The target is a plasmid stabilization protein from Niveispirillum.

Target sequence: MASYEFSALAEEDALDIWCHIAADRPLAADRMLSRIHQAATRCAAFPGLGRRRLELSDDARVLPVDSYLLIYHAVPTGIIIDRILHAARDIDTEFSE

Starting nanobody, numbered sequentially along the chain: QVQLQESGGGLVQAGGSLRLSCAASERTDSIKVMGWFRQAPGREREFLAQIRLKYGRTYYAESVKDRTTISRDNAKNTVYLEMNNLNADDTGIYFCAASELPIAFGERFYDYWGQGTQVTVSS

Folding the sequences together gives this model.
């Protein structure tokens, strides 16, 4: 069965996103987290769903979720979500470190 | 099916501490996150703390983070809540909850709930 896991950094990214929204709009924060889970489920079932971004890494794929990018790679059992970053950020800088 | 059992509630003096335990059934392989919530009479249920069982990473509500600790003992399928410097506002029913999702920050993401344990803080 295809599954998804979050890297430690991706869990921190998700928490940061949720907390930022929840300060003013807790229901919207919950909806955003639900969309992230739904996107992760789809990518686990169809790992090729996200666009390949070789400039990030050999196996990185990116799927937009609202204003965020779900950055993941395929593994034999499904996917690992590496980061969840705001689309306006320079993702090359985040990955070059 | 996962069953959660809270223990350690009761009467506590103001300024004192509470130490709660939540035991999960032995079949908890699908559970990724466990957390604690509380509900005072006439109030909405409030998130307190959660722990990612695999990594031990913890997250706390801002209102209690300076005096609260969540921890786990995976061998016993148990999580613990410690809260210090209690006051009357800490009186309420404390609930243990568990989620099969690897990230769960609001109560709607928790699949399993204990029946709750009463904590009463007296002066």
């Amino acid at each position: 069965m295809a599954s998804y896991e979050f890297s430690a950094l991706a869990e921190e990214d998700a928490l940061d996103i949720w907390c930022h929204i929840a300060a003013d709009r807790p229901l919207a924060a919950d909806r955003m987290l639900s969309r992230i889970h739904q996107a992760a489920t789809r990518c686990a079932a169809f790992p090729g769903l996200g666009r390949r971004r070789l400039e990030l890494s050999d196996d990185a794929r990116v799927l937009p979720v609202d204003s965020y990018l779900l950055i993941y790679h395929a593994v034999p059992t499904g996917i690992i979500i590496d980061r969840i970053l705001h689309a306006a950020r320079d993702i090359d800088t985040e990955f070059s470190e | 099916q996962v069953q959660l059992q809270e223990s350690g509630g009761g009467l506590v003096q103001a300024g004192g501490s509470l130490r709660l335990s939540c035991a999960a059934s032995e079949r908890t392989d699908s559970i990724k996150v466990m957390g604690w919530f509380r509900q005072a009479p006439g109030r909405e249920r409030e998130f307190l703390a959660q722990i990612r069982l695999k990594y031990g990473r913890t997250y706390y509500a801002e209102s209690v983070k300076d005096r609260t600790t969540i921890s786990r003992d995976n061998a016993k399928n148990t999580v613990y809540l410690e809260m210090n410097n209690l006051n009357a506002d800490d009186t309420g029913i404390y609930f243990c909850a568990a989620s099969e999702l690897p990230i769960a920050f609001g109560e709607r993401f928790y699949d399993y709930w204990g029946q709750g344990t009463q904590v009463t803080v007296s002066s």

Every structure and binding outcome here comes from computation, and none has been measured.

## Mutant 1

The first swaps, both in the binder's CDR2 loop, are arginine 52 to lysine and arginine 57 to methionine. Arg52 forms a salt bridge with the target's Glu5, while Arg57 pairs with its Glu11 and rests on Ala8. The mutant is expected to surpass the starting design and becomes the running best. Lys52 bridges both glutamates, Met57 only grazes Ala8, and the binder's framework Phe47 and CDR3 Phe109 gain contact with the target's Trp18 and His37, respectively. One well-placed positive charge may suffice for this acidic patch.

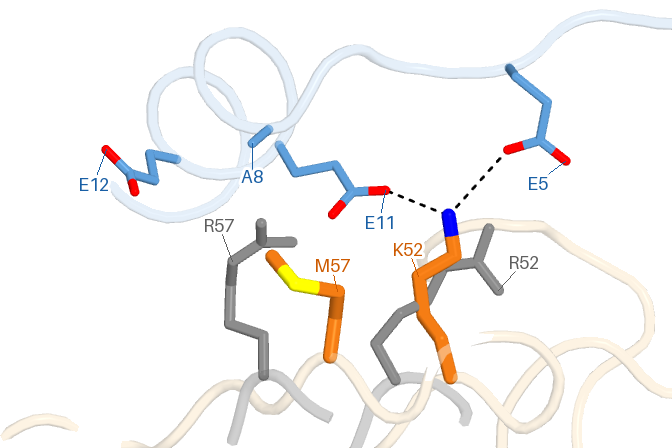
Arginine 52 to lysine and arginine 57 to methionine near target Glu5, Ala8 and Glu11, with old side chains gray, new ones orange and target residues blue. Here and below, any dashes link polar atoms that lie close in one sampled model; the discussion ignores those that don't recur across predictions.

## Mutant 2

Lysine 52 to asparagine accompanies phenylalanine 105 to isoleucine. Lys52 bridges the target's glutamates, and Phe105, in CDR3, lies against its helical Ala14, Leu15, Trp18 and Leu33. Predicted binding deteriorates. Asn52 hydrogen-bonds to Glu11 and Ile105 reaches only Trp18, so lost charge and reduced hydrophobic coverage may both contribute.

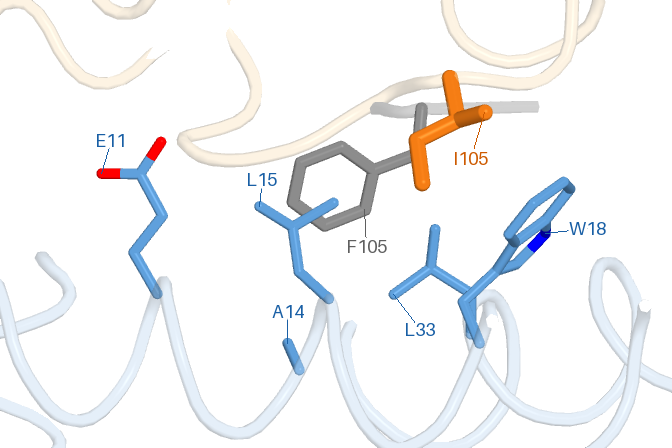
Phenylalanine 105 to isoleucine near target Leu15, Trp18 and Leu33.

## Mutant 3

Proline 102 to lysine and isoleucine 103 to leucine alter CDR3. Pro102 meets the target's strand residues Tyr4 and Phe6; Ile103 touches its Phe6 and Glu11 and makes a backbone hydrogen bond to His37. The mutant shows far poorer predicted binding. It cannot be placed reliably, perhaps because the loop needs proline's rigidity or isoleucine's shape.

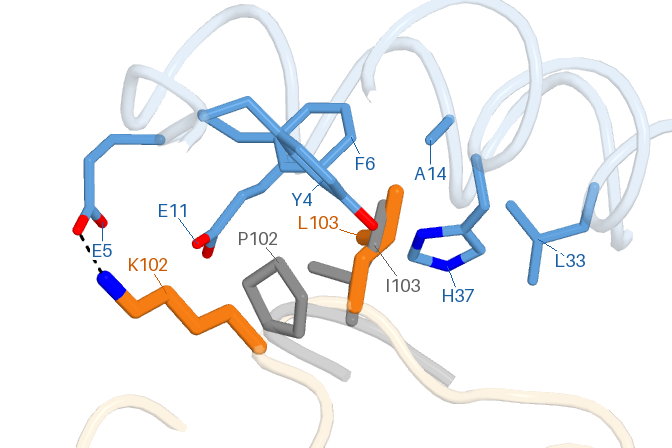
Proline 102 to lysine and isoleucine 103 to leucine near target Tyr4 and Phe6.

## Mutant 4

Leucine 101 to phenylalanine joins isoleucine 103 to arginine. Both original CDR3 residues contact the target's His37. This binder greatly underperforms the running best in the prediction. Its orientation is uncertain, but a long, charged arginine plausibly fits badly beside the target's Phe6.

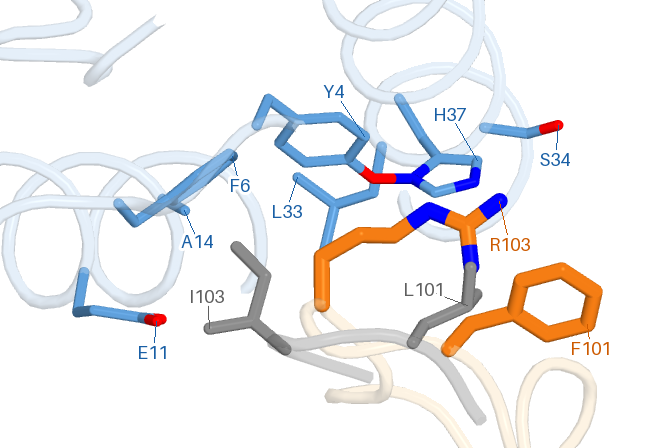
Leucine 101 to phenylalanine and isoleucine 103 to arginine near target Phe6 and His37.

## Mutant 5

Isoleucine 103 to leucine returns with alanine 104 to threonine. Ile103 sits against the target's Phe6 and Glu11, while Ala104 brushes its Leu33. The binder is predicted to hold the target far less tightly. Leu103 touches more of the target, adding Ala14 and Leu33, but Thr104 makes no lasting contact. The binder's Phe47, Lys52 and Tyr59 each lose an interaction, suggesting a shifted fit.

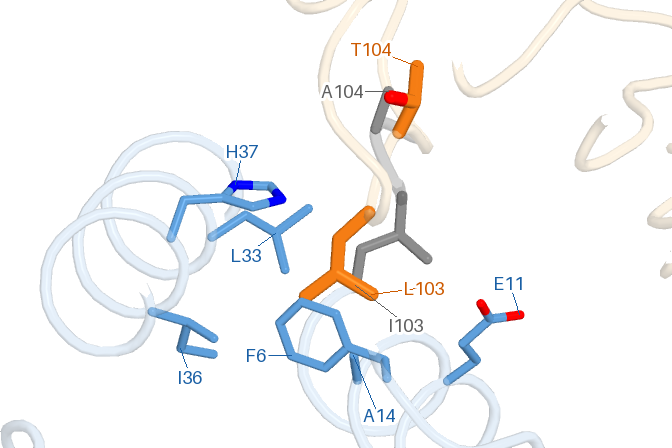
Isoleucine 103 to leucine and alanine 104 to threonine near target Phe6 and Leu33.

## Mutant 6

Methionine 57 to leucine and tyrosine 59 to histidine alter CDR2. Met57 skims the target's Ala8; Tyr59 hydrogen-bonds to its Glu11 and leans on Leu15. Computed binding is judged worse than the running best's. Leu57 reaches Glu11 and Glu12, but His59 retains only Leu15 and the binder's Lys52 releases Glu5. Histidine may be too short to replace tyrosine's hydroxyl.

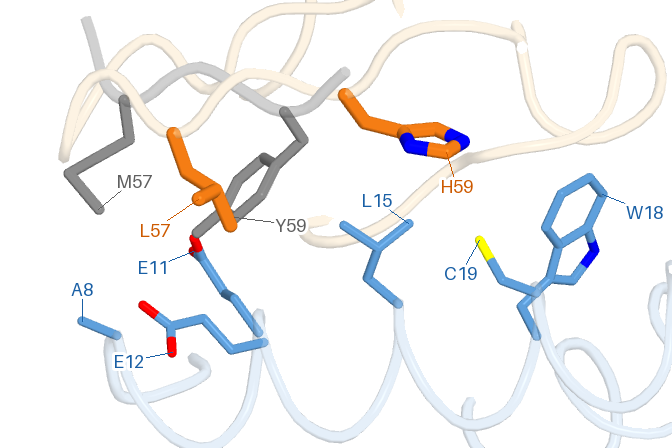
Methionine 57 to leucine and tyrosine 59 to histidine near target Glu11, Glu12 and Leu15.

## Mutant 7

Isoleucine 103 to tyrosine comes with phenylalanine 109 to histidine. Ile103 adjoins the target's Phe6, and Phe109 covers its helical Asp30, Leu33, Ser34 and His37. The mutant is expected to fall far short of the running best. No dependable arrangement emerges; bulk at 103 or polarity at 109 could be responsible.

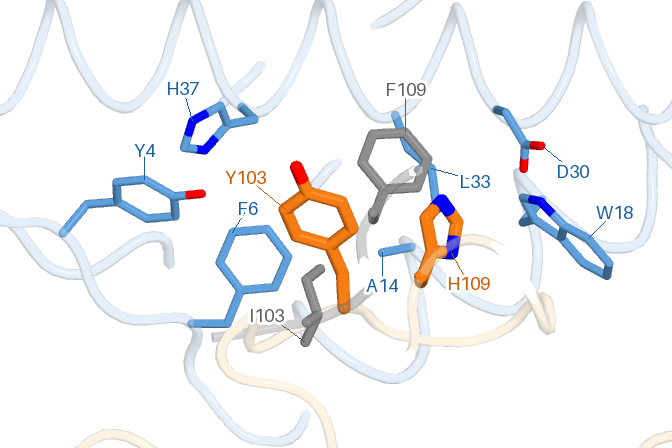
Isoleucine 103 to tyrosine and phenylalanine 109 to histidine near target Phe6, Leu33 and His37.

## Mutant 8

The swaps are isoleucine 103 to glutamate and phenylalanine 105 to isoleucine, at residues touching the target's Phe6 and Glu11 and its patch around Trp18, respectively. Binding probably deteriorates sharply. The complex is unresolved, though Glu103 might be repelled by the target's Glu11.

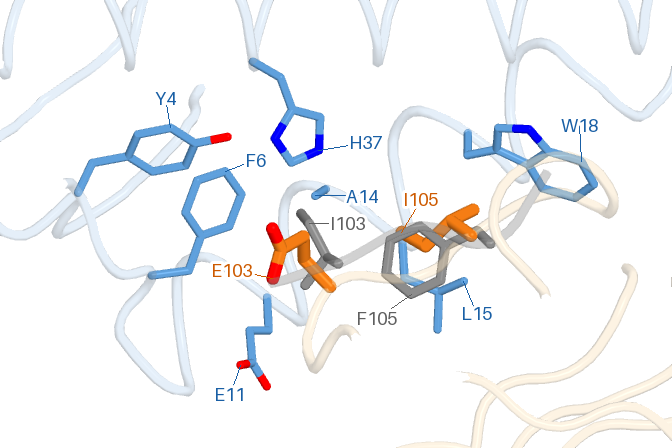
Isoleucine 103 to glutamate and phenylalanine 105 to isoleucine near target Phe6, Glu11 and Trp18.

## Mutant 9

Phenylalanine 105 to leucine and phenylalanine 109 to histidine replace two rings that share the target's Leu33. The mutant shows much poorer modelled binding. Its placement is unreliable, and both swaps remove hydrophobic surface that the target's helices may require.

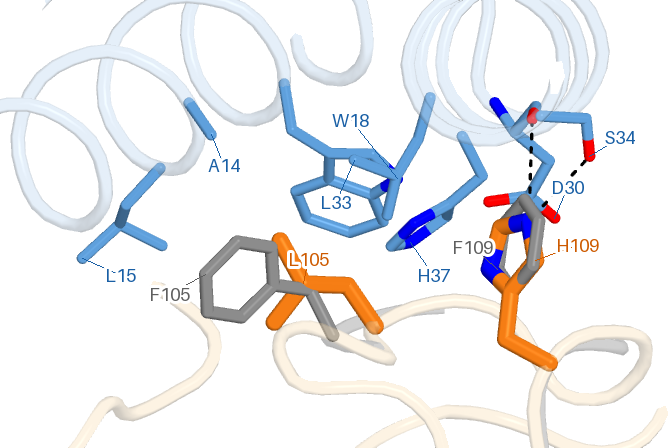
Phenylalanine 105 to leucine and phenylalanine 109 to histidine near target Trp18 and Leu33.

## Mutant 10

Tyrosine 59 to histidine recurs with glycine 106 to alanine. Tyr59 engages the target's Glu11 and Leu15, while Gly106, in CDR3, lightly touches its Trp18 and Asp30. This binder is predicted to underperform the running best badly. His59 again loses Glu11, and the binder's Phe47 leaves Trp18. Ala106 keeps glycine's faint contacts, so any cost there may lie in loop geometry.

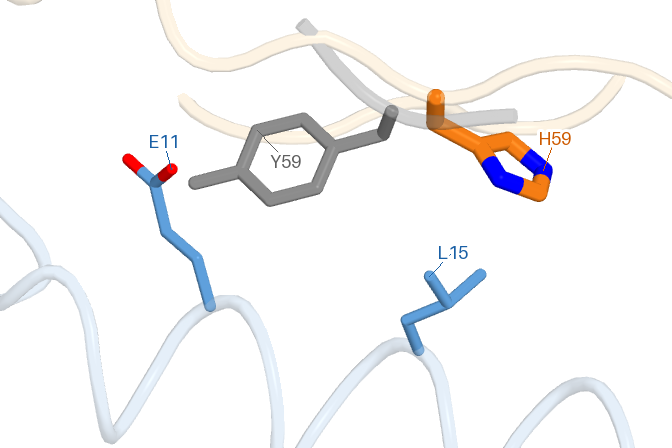
Tyrosine 59 to histidine near target Glu11 and Leu15.

## Mutant 11

Leucine 101 to glutamine and proline 102 to tyrosine replace the residues meeting the target's His37 and its Tyr4 and Phe6, respectively. The binder is expected to attach far less tightly. No trustworthy structure results, possibly because the loop loses both a nonpolar contact and its backbone constraint.

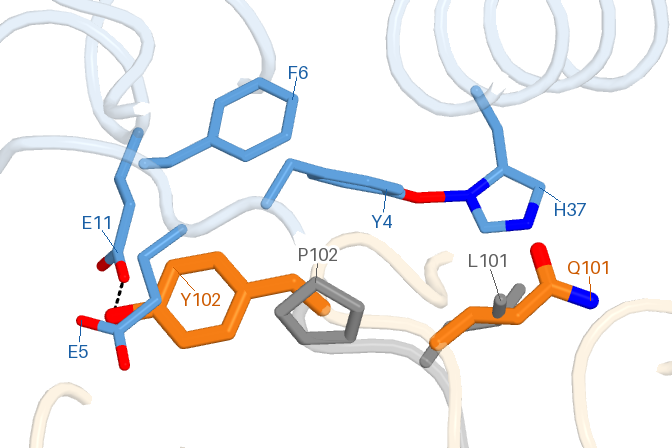
Leucine 101 to glutamine and proline 102 to tyrosine near target Tyr4, Phe6 and His37.

## Mutant 12

Alanine 104 to tryptophan and glycine 106 to isoleucine enlarge residues that just reach the target's Leu33 and its Trp18 and Asp30, respectively. Predicted binding is judged far worse. The binder finds no convincing position, suggesting little spare room on either side of its Phe105.

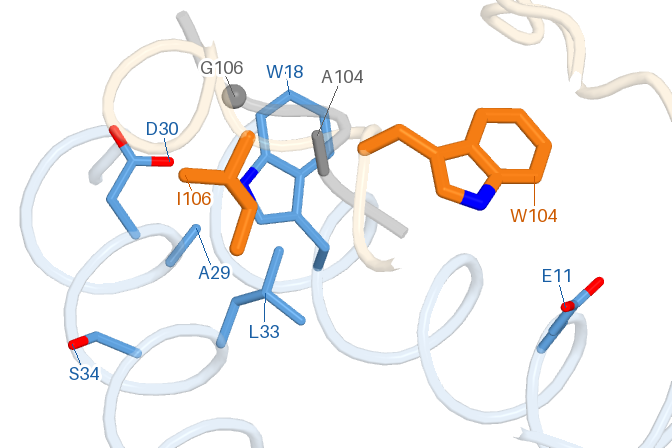
Alanine 104 to tryptophan and glycine 106 to isoleucine, laid onto the earlier pose, near target Trp18 and Leu33.

## Mutant 13

Tyrosine 59 to leucine accompanies leucine 101 to phenylalanine. Tyr59 contacts the target's Glu11 and Leu15, and Leu101 its His37. The mutant is expected to fall well below the running best. Phe101 retains His37, but Leu59 scarcely reaches its partners and cannot hydrogen-bond through its side chain, a likely cost.

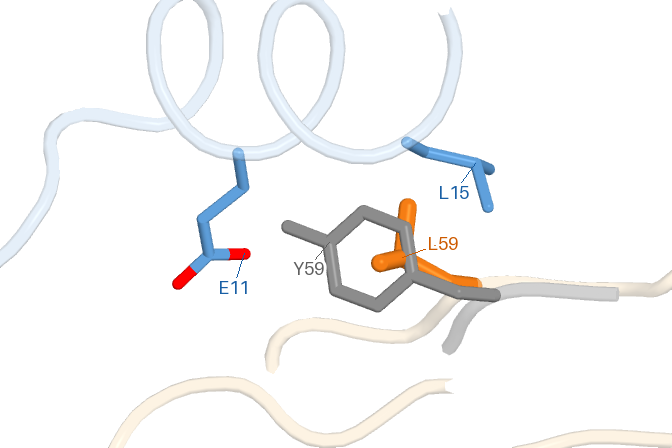
Tyrosine 59 to leucine near target Glu11 and Leu15.

## Mutant 14

Lysine 52 to arginine comes with glutamate 107 to arginine. Lys52 bridges the target's Glu5 and Glu11; Glu107, in CDR3, has no stable partner. Binding probably deteriorates greatly. Arg52 keeps both bridges and Arg107 stays unengaged. The binder's Tyr55 gains contacts while its Tyr59 and Phe47 lose some, which does not readily explain so large a drop.

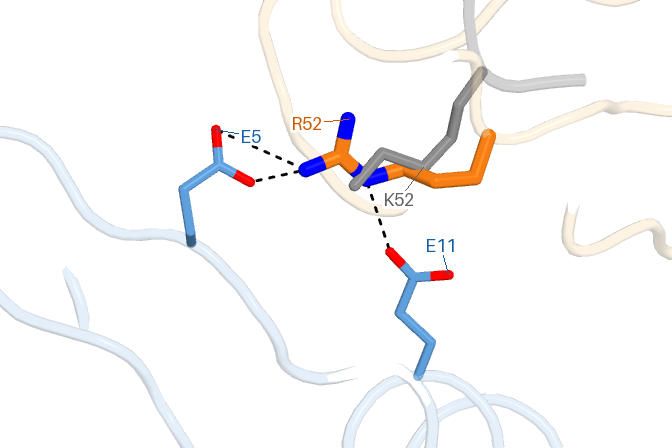
Lysine 52 to arginine near target Glu5 and Glu11.

## Mutant 15

Leucine 101 to glutamate and phenylalanine 109 to proline replace two residues touching the target's His37. The mutant shows far poorer predicted binding. Its docking is uncertain; proline may distort the loop, and glutamate puts charge where a nonpolar side chain sat.

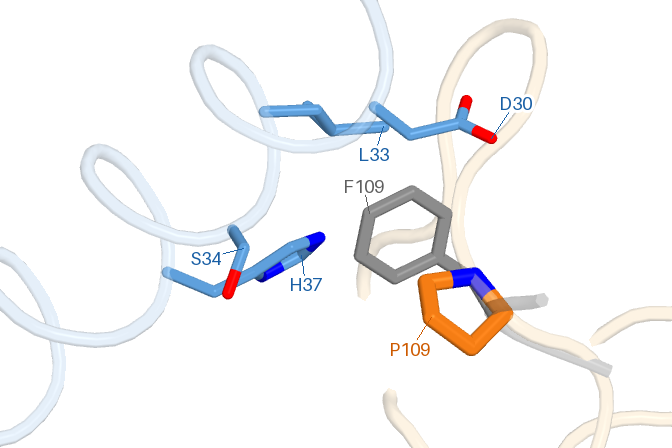
Phenylalanine 109 to proline, laid onto the earlier pose, near target Leu33, Ser34 and His37.

## Mutant 16

Lysine 52 to tyrosine joins isoleucine 103 to valine. Both original residues touch the target's Glu11, with Lys52 also reaching Glu5 and Ile103 reaching Phe6. This binder is modelled to underperform the running best by far. It has no reliable placement, perhaps because tyrosine cannot supply the salt bridges.

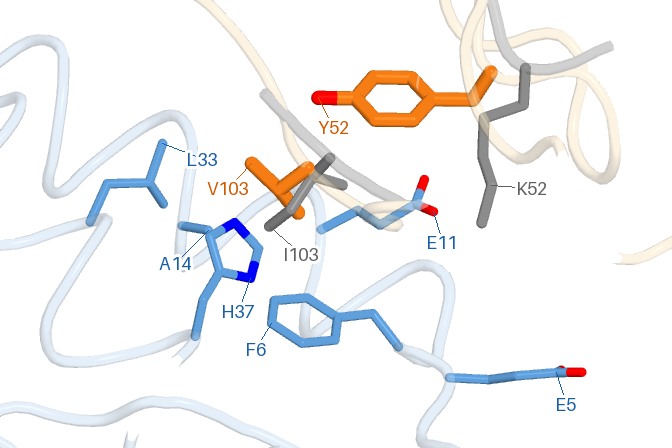
Lysine 52 to tyrosine and isoleucine 103 to valine near target Glu5, Phe6 and Glu11.

## Mutant 17

Proline 102 to arginine and phenylalanine 105 to tyrosine alter the contacts with the target's aromatic strand residues and its patch around Trp18, respectively. The binder is predicted to hold much less tightly. The geometry is unsettled, but both swaps bring polar groups to largely nonpolar surfaces.

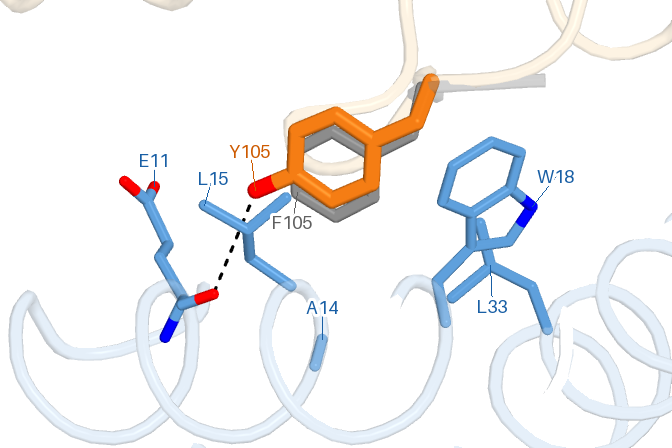
Phenylalanine 105 to tyrosine near target Leu15, Trp18 and Leu33.

## Mutant 18

Tyrosine 59 to arginine and proline 102 to methionine replace residues touching the target's Glu11 and Leu15 and its Tyr4 and Phe6, respectively. Computed binding is judged far worse. No credible complex forms, hinting that charge and greasiness alone cannot stand in for these rings.

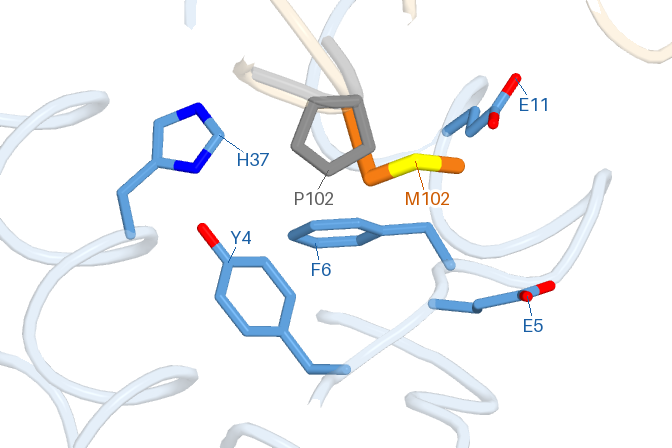
Proline 102 to methionine near target Tyr4 and Phe6.

## Mutant 19

Isoleucine 103 to valine returns with phenylalanine 109 to leucine. Ile103 meets the target's Phe6, Glu11 and His37, and Phe109 its Asp30, Leu33, Ser34 and His37. The mutant is expected to surpass the running best by a large margin and replaces it. Val103 preserves isoleucine's contacts, while Leu109 keeps only Leu33 and Ser34. The binder's Pro102 gains His37, and its Arg108 gains Leu27 and a backbone hydrogen bond with Asp30. The smaller side chains may let CDR3 settle closer, though neither swap can be credited alone.

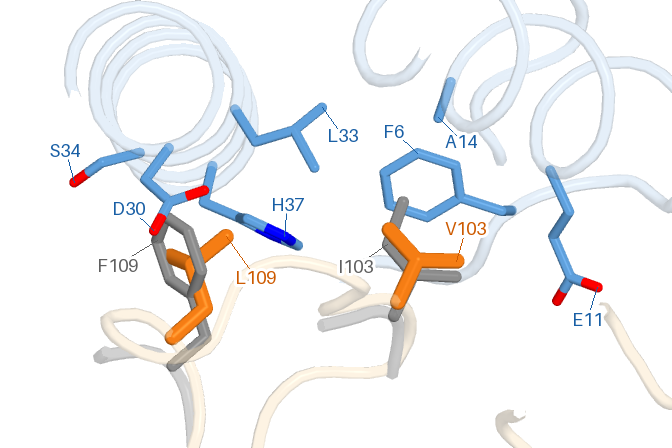
Isoleucine 103 to valine and phenylalanine 109 to leucine near target Phe6, Leu33 and His37.

## What the target wants

The best design overall is mutant 19, carrying Lys52, Met57, Val103 and Leu109, and it is predicted to bind far better than the start.

Final sequence: QVQLQESGGGLVQAGGSLRLSCAASERTDSIKVMGWFRQAPGREREFLAQIKLKYGMTYYAESVKDRTTISRDNAKNTVYLEMNNLNADDTGIYFCAASELPVAFGERLYDYWGQGTQVTVSS

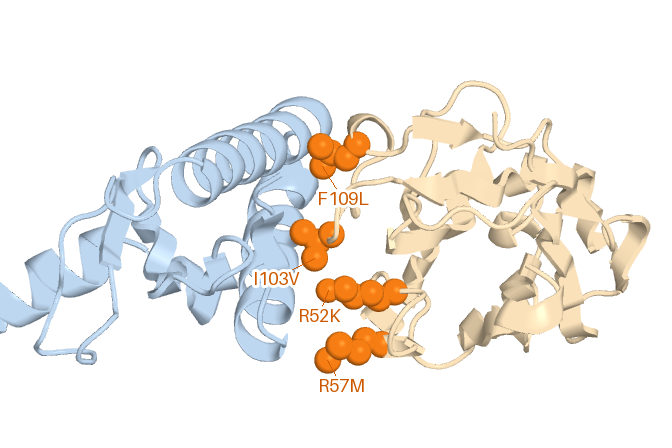
The final complex, with the target pale blue, the binder pale orange and side chains that differ from the start as orange spheres.

The predictions favor a compact, hydrophobic CDR3. The binder's Leu101, Pro102 and small, beta-branched Val103 cover the target's Tyr4, Phe6 and His37. Its Phe105 spans the target's Ala14, Leu15, Trp18 and Leu33, and its Leu109 rests on Leu33 and Ser34. Framework Phe47 adds a ring against the target's Trp18.

Around this core, they favor lysine at binder position 52 for the target's Glu5 and Glu11, tyrosine at 59 for Glu11 and Leu15, and arginine at 108 for a salt bridge with Asp30.

They disfavor charge or extra bulk at binder positions 101 to 103, enlarging 104 and 106, histidine or proline at 109, and replacing Tyr59, Pro102 or Phe105. Because every mutant carries two swaps, these single-position preferences remain inferences.